Interviewer: The target is an Ig-like SoxY domain-containing protein: MYLSALGLLGISSWLVPSLGMAKKPEAMEAIAKIVGSNAIRDGRVKLVIPPLVESGNLVVLKLSIESPMTANDYVKAVHVVSEANPFPNIFTAYFTPRSGRAELTTRVRLADSQRVWAIAQMSDGSFWQGYADTLVTLSACTEMI

The starting minibinder is: QDEDKYNLIIEFITDNGEIKTFSFSLKDEKEFYFIANVGDSIIVELDNGKEYEIDIDDDNVEIDLDEIIKKQ

Predicted structure:
């Protein structure tokens, strides 16, 4: 009666490692140019992309930043930065208190499996970040050949 | 201050490094924008759930949403 011991050893969460997906240095340099010497804090920024896509040509990206969007407290800009695209800056959105909400849904091209960063500059000069990881199966399909 | 007449400005960088800039104006500051790049057009969804398809004009990257809504 030892079948339960095998079930407890089921470390089946050995998913594909996400390391080695992307060219990080160009993205880090782009982020450094965005923030300069200012600290970047985690939080406020929610970036949602599908964790797995078959094609990187037209990937839905949802972005939201915690902000009341008032004249004294709003998002000034959000920079979306790729680790693997030919150019690290994917897009920049410049908000105002008149933007209504600090939310955006768009579609972007992701050249390969990567981490995508969103860097928000708040009206008070603070910088906040979020990220999302995605796998693009185009490389996996090619590799199977 | 940022831009006086625009609610939202988006700069996309293409695979060959070209910058495409879209500037949106709408009088009602409570409007929520959803933007998708679909072929030669942009789809904007307002927070009332209505969608507007805007043809990308290489010579005109300024989008007056009040005029687009009025034409519907």

Where do they meet?

Designer: The binder's first strand pairs with the target strand carrying F91, Y94 and F95, and its third strand pairs with target T105 and T106. Binder loops reach target R98 and R109. All structures and outcomes here are computed rather than measured.

Interviewer: Take the binder mutations E3→W, Y6→W, L8→W and F32→Y. Is binding stronger or weaker?

Designer: Much weaker, by prediction. Binder L8 originally rests against target F95, where tryptophan may be too bulky, but the variant has no reliable pose to confirm that.

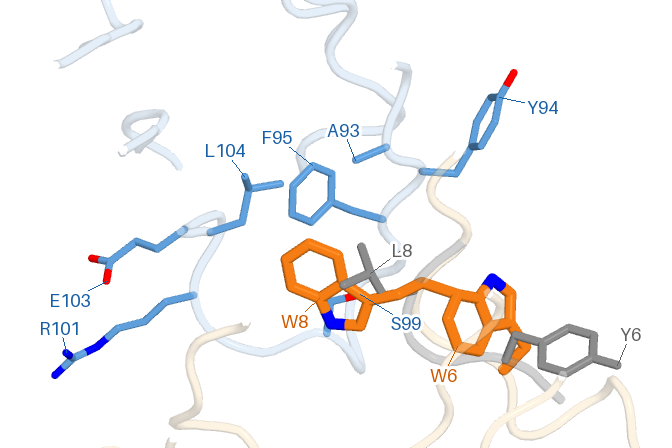
L8→W and Y6→W near target F95 and S99, with old side chains gray, new ones orange and target residues blue. These views use one predicted model apiece and draw its polar contacts as dashes; the text counts only contacts that most of the models share.

Interviewer: What do L8→I, F12→K, I13→T and E29→D do to affinity?

Designer: They sharply reduce predicted affinity, leaving the binder's placement uncertain. Binder F12 lies against target F91 in the starting design, and a charged lysine plausibly suits that aromatic neighbor poorly.

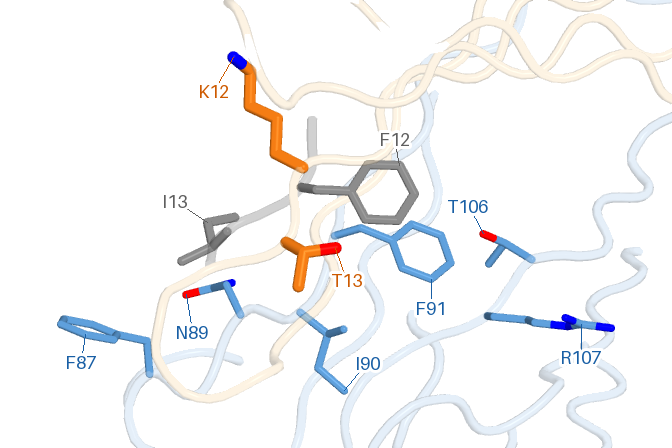
I13→T and F12→K, overlaid on the parent pose near target F87 and F91.

Interviewer: Do N7→Q, I10→F, N16→V and E29→N hold the target more firmly?

Designer: No, far less firmly in the prediction. Binder N7 normally hydrogen-bonds to target T96, R98 and S99, while I10 meets target F91. Larger residues might crowd either spot, though no dependable structure emerges.

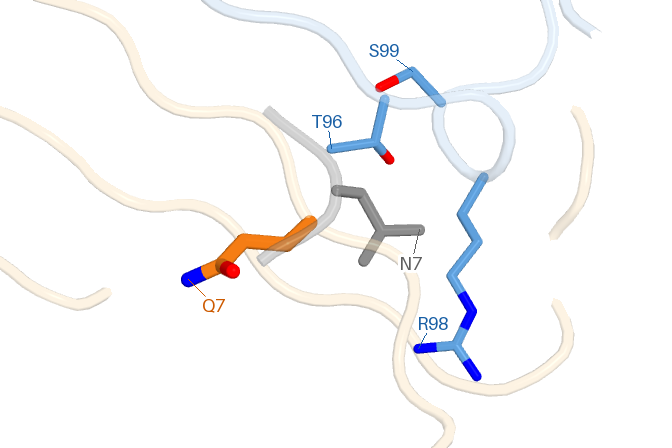
N7→Q beside target T96, R98 and S99.

Interviewer: Which binds more tightly, the parent sequence or the variant with D4→W, I9→Y, N16→F and E29→Q?

Designer: The parent sequence, by a wide computed margin. There, binder D4 bonds to target R98 and binder I9 pairs with target Y94. The variant cannot be placed reliably, so the cause is unclear.

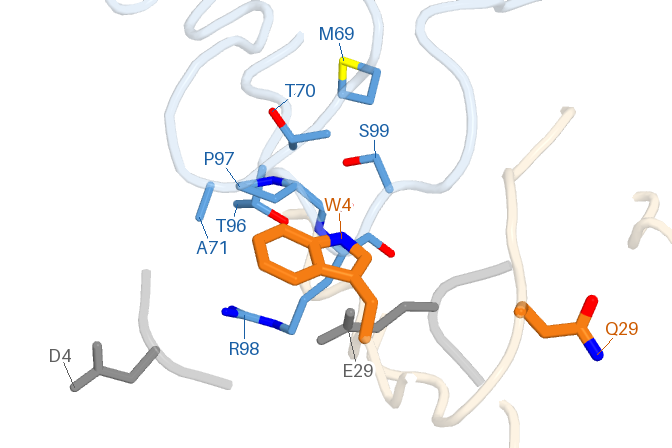
D4→W and E29→Q, overlaid on the parent pose near target P97 and R98.

Interviewer: Stronger or weaker with N7→Q, I9→L, I35→Q and A36→S?

Designer: Predicted binding is weaker. Binder L9 preserves the contacts with target Y94, but Q7 loses the bond to target T96. Binder position 35 gives up its backbone pairing with target T105 and T106, and S36 pairs with T105 instead, suggesting that the third strand slips.

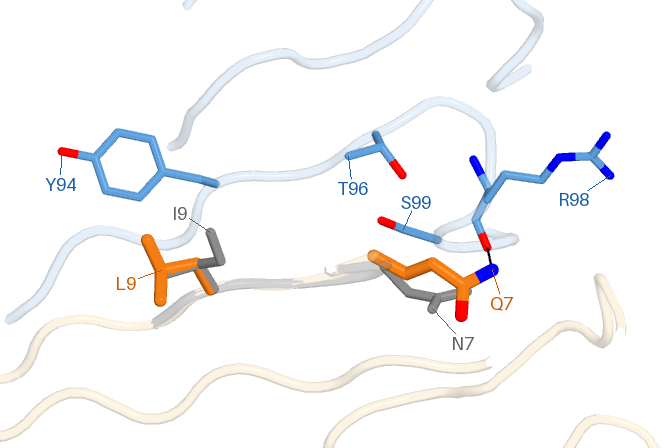
N7→Q and I9→L with target Y94, T96 and R98.

Interviewer: How do E3→Y, I13→T, E31→I and F34→S affect affinity?

Designer: They leave predicted affinity about the same, so the parent sequence stays. Binder T13, with its hydroxyl, trades packing against target N89 for a hydrogen bond to that residue's backbone. Binder F34 only grazes target T105 here, so serine may sacrifice little.

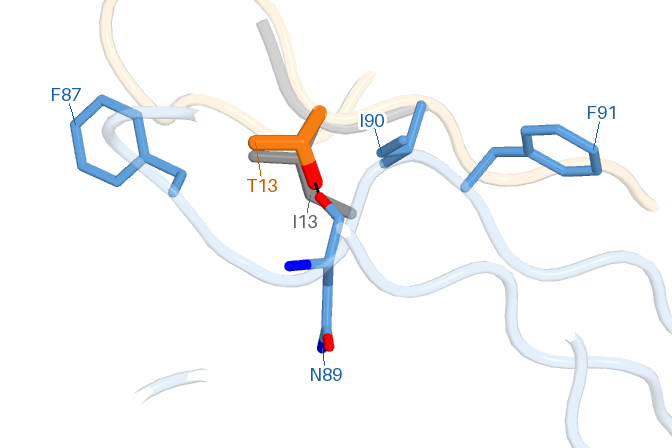
I13→T beside target F87, N89 and I90.

Interviewer: Is the target held more firmly with D4→E, E11→D, E29→F and N37→L?

Designer: No, about as firmly in the model, and none is kept. The shorter binder D11 stops touching target Y94 but still pairs with target T92, while binder E4 retains the bond to target R98.

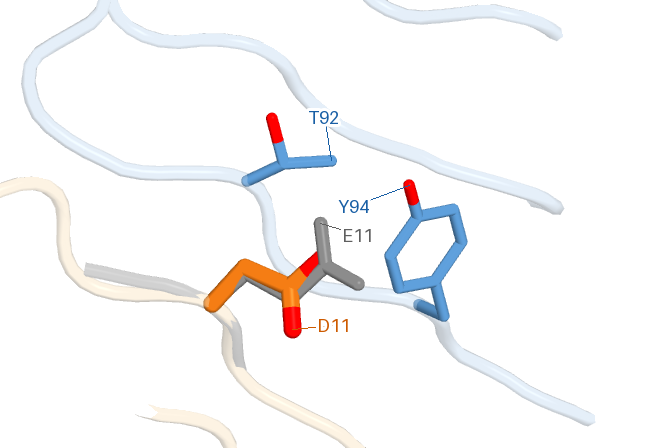
E11→D with target T92 and Y94.

Interviewer: Compare N7→Y, G17→V, F32→E and V38→Y with the parent sequence. Which binds more tightly?

Designer: The parent sequence is predicted to, by far. Tyrosine may not fit where binder N7 nestles against target R98, but without a trustworthy pose the other mutations remain suspects too.

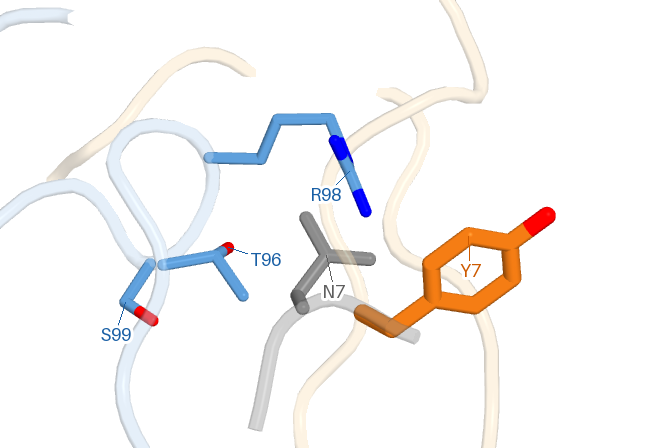
N7→Y, overlaid on the parent pose beside target T96, R98 and S99.

Interviewer: Which word fits I9→T, F12→R, E31→L and N37→H: stronger or weaker?

Designer: Weaker, and greatly so in the prediction, with no settled binding mode. Binder I9 and F12 normally cover target Y94 and F91, so making them polar probably removes useful hydrophobic packing.

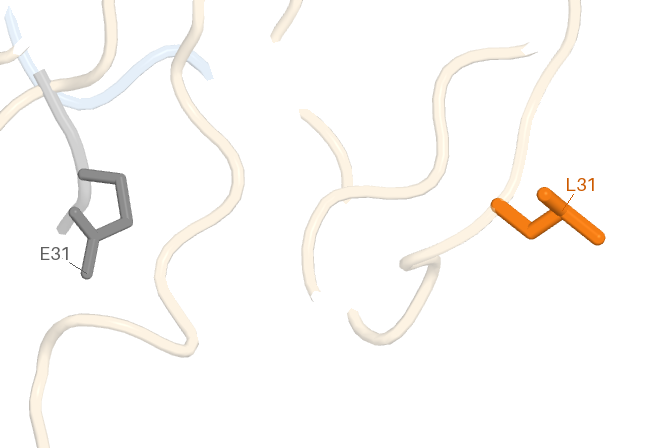
E31→L, overlaid on the parent pose, with no target residue close enough to draw.

Interviewer: What happens to affinity with D2→V, Y6→Q, I13→L and G17→I?

Designer: Modelled affinity falls steeply. In the parent sequence, binder I13 sits against target F87, which G17 just brushes. Replacing glycine could crowd that corner, though the variant's geometry is too uncertain to tell.

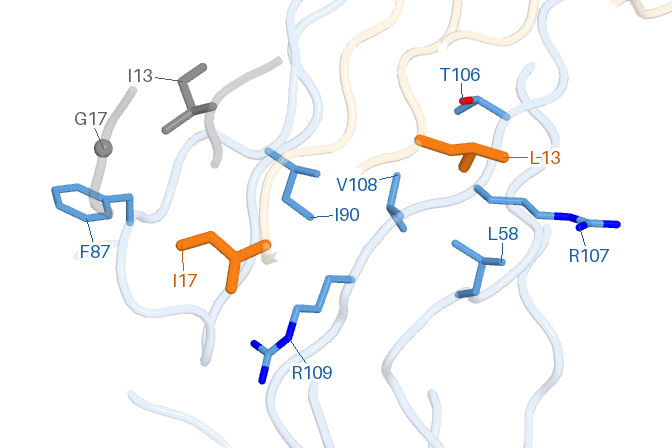
I13→L and G17→I, overlaid on the parent pose near target F87 and I90.

Interviewer: Do I13→T, K30→I, E31→T and Y33→K leave the target more firmly bound?

Designer: Yes, far more firmly by prediction, and this becomes the parent sequence. Binder positions 30, 31 and 33 have little or no contact beforehand. Now I30 makes a backbone pairing with target R98, and K33 makes one with target T105. Binder T31 bonds to the backbone of target R101 and leans against R101 and E103, while binder F34 settles onto target T105 and R107.

Binder T13 again bonds to target N89. Since it also appears in a tied variant and a much poorer one, the newly engaged loop and third strand are the likelier explanation.

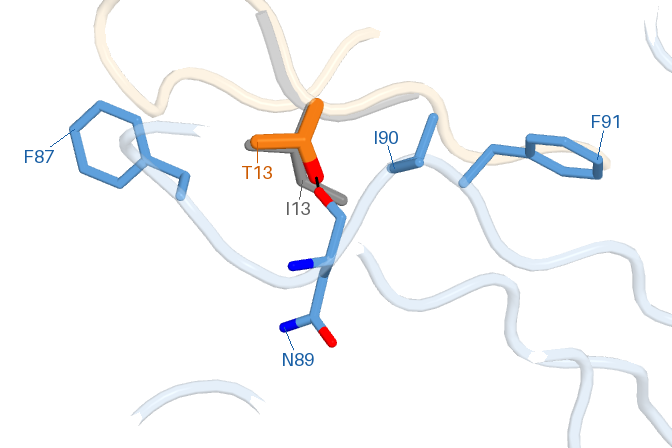
I13→T with target F87, N89, I90 and F91.

Interviewer: Which binds more tightly, this parent sequence or its variant with I9→F, E29→D, K33→N and I35→M?

Designer: The parent sequence, with a large predicted advantage. Binder F9 keeps its hold on target Y94, but D29 leaves target R98 and G100. Binder I30 and N33 lose their backbone pairings, and F34 now pairs with target T105, which suggests a displaced loop and strand.

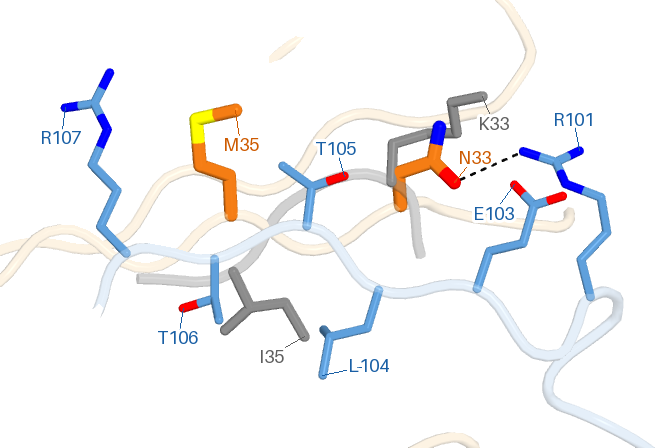
I35→M and K33→N near target R101, L104 and T105.

Interviewer: Is binding stronger or weaker with E29→A, I30→T, F32→W and F34→L?

Designer: Much weaker, as computed. Binder F34 spans target T105, T106 and R107, whereas the smaller leucine hardly reaches the surface. Binder positions 30, 31 and 33 also lose their hydrogen bonds, so the damage may come from both loop and strand.

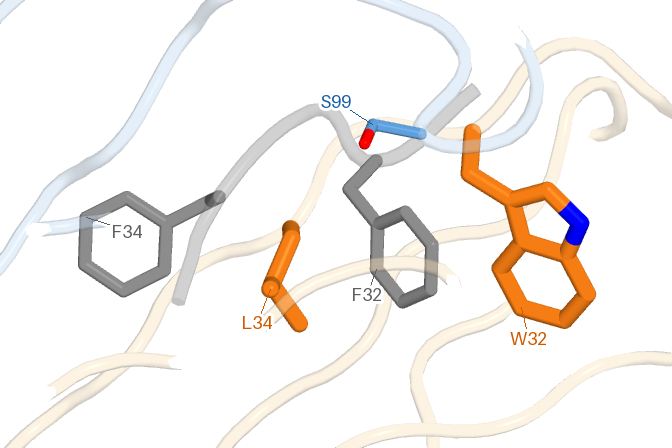
F34→L and F32→W near target S99, with the old binder overlaid on the new pose.

Interviewer: What do I9→V, E29→T, A36→D and V44→L do to affinity?

Designer: They raise predicted affinity, and all four join the parent sequence. Where binder A36 only skims target R107, aspartate lies against it and forms a salt bridge, a plausible source of the gain, though not isolated. Binder V9 maintains the contacts with target Y94, T29 still meets target R98, and L44 has no lasting target contact. Binder F12 also gains packing against target T106.

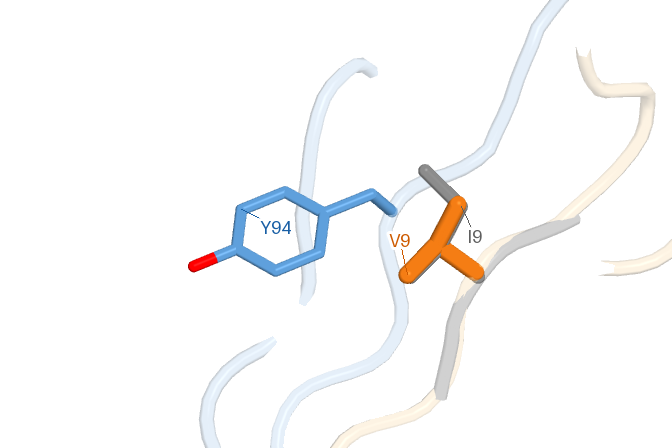
I9→V beside target Y94.

Interviewer: Do V9→T, T29→D, F34→A and I35→V give a firmer hold?

Designer: No, the expected hold is less firm. Strand pairing survives, but binder A34 reaches only target T105, giving up T106 and R107. Binder K33 also loses a salt bridge to target E103. Side chains therefore seem to matter even with the backbone in place.

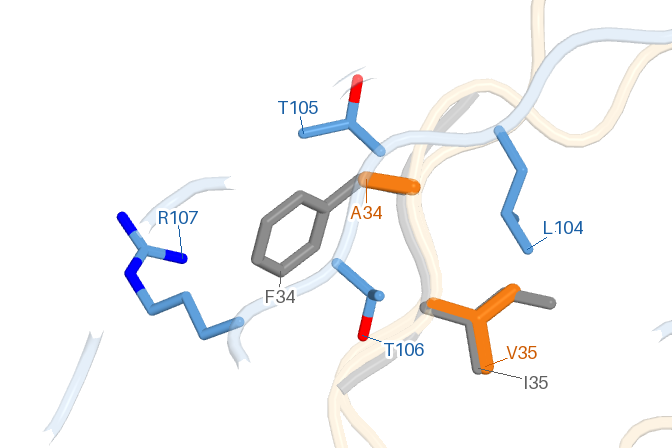
I35→V and F34→A along target L104 through R107.

Interviewer: Compare T29→D, I30→G, D36→E and I43→T with the parent sequence. Which is tighter?

Designer: The parent sequence is predicted to be much tighter. Binder position 30 loses its pairing with target R98, perhaps because glycine loosens the loop, and T31 loses its bond to target R101. Binder E36 keeps the salt bridge to target R107 but pairs with target T105, again suggesting slippage.

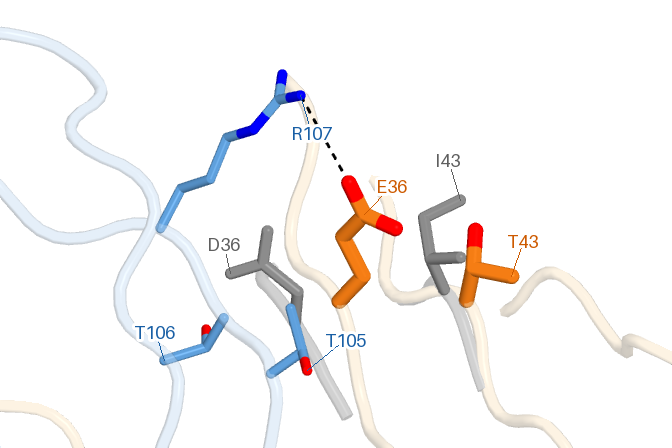
D36→E and I43→T with target T105 through R107, the old binder overlaid on the new pose.

Interviewer: Which design comes out best overall?

Designer: The one carrying I9→V, I13→T, E29→T, K30→I, E31→T, Y33→K, A36→D and V44→L: QDEDKYNLVIEFTTDNGEIKTFSFSLKDTITFKFIDNVGDSIILELDNGKEYEIDIDDDNVEIDLDEIIKKQ

It is predicted to bind far better than the starting design, with a confidently modelled interface.

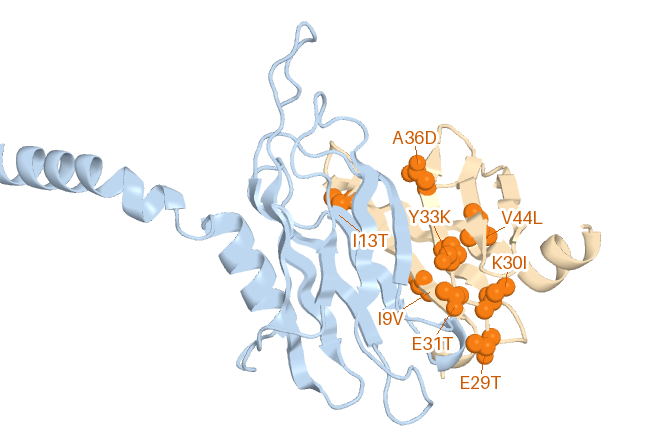
The final complex, with the target pale blue, the binder pale orange and mutated side chains as orange spheres.

Interviewer: What does this target want from a binder?

Designer: The predictions favor two paired strands supported by fitting side chains, although mutations made in groups leave individual preferences tentative. On the binder's first strand, they favor asparagine at 7 beside target R98, and hydrophobic residues at 8, 9, 10 and 12 against the target's aromatics. Threonine at 13 supplies a hydrogen bond.

In the binder's loop and third strand, they favor I30, a small polar T31, and K33 near target E103, followed by aromatic F34 and hydrophobic I35. Aspartates at binder 15 and 36 complement target R109 and R107.

They argue against bulky aromatics at binder 7, 8 or 10, positive charge at 12, glycine at 30, shrinking F34 once it is engaged, and changes that shift the third strand along the target.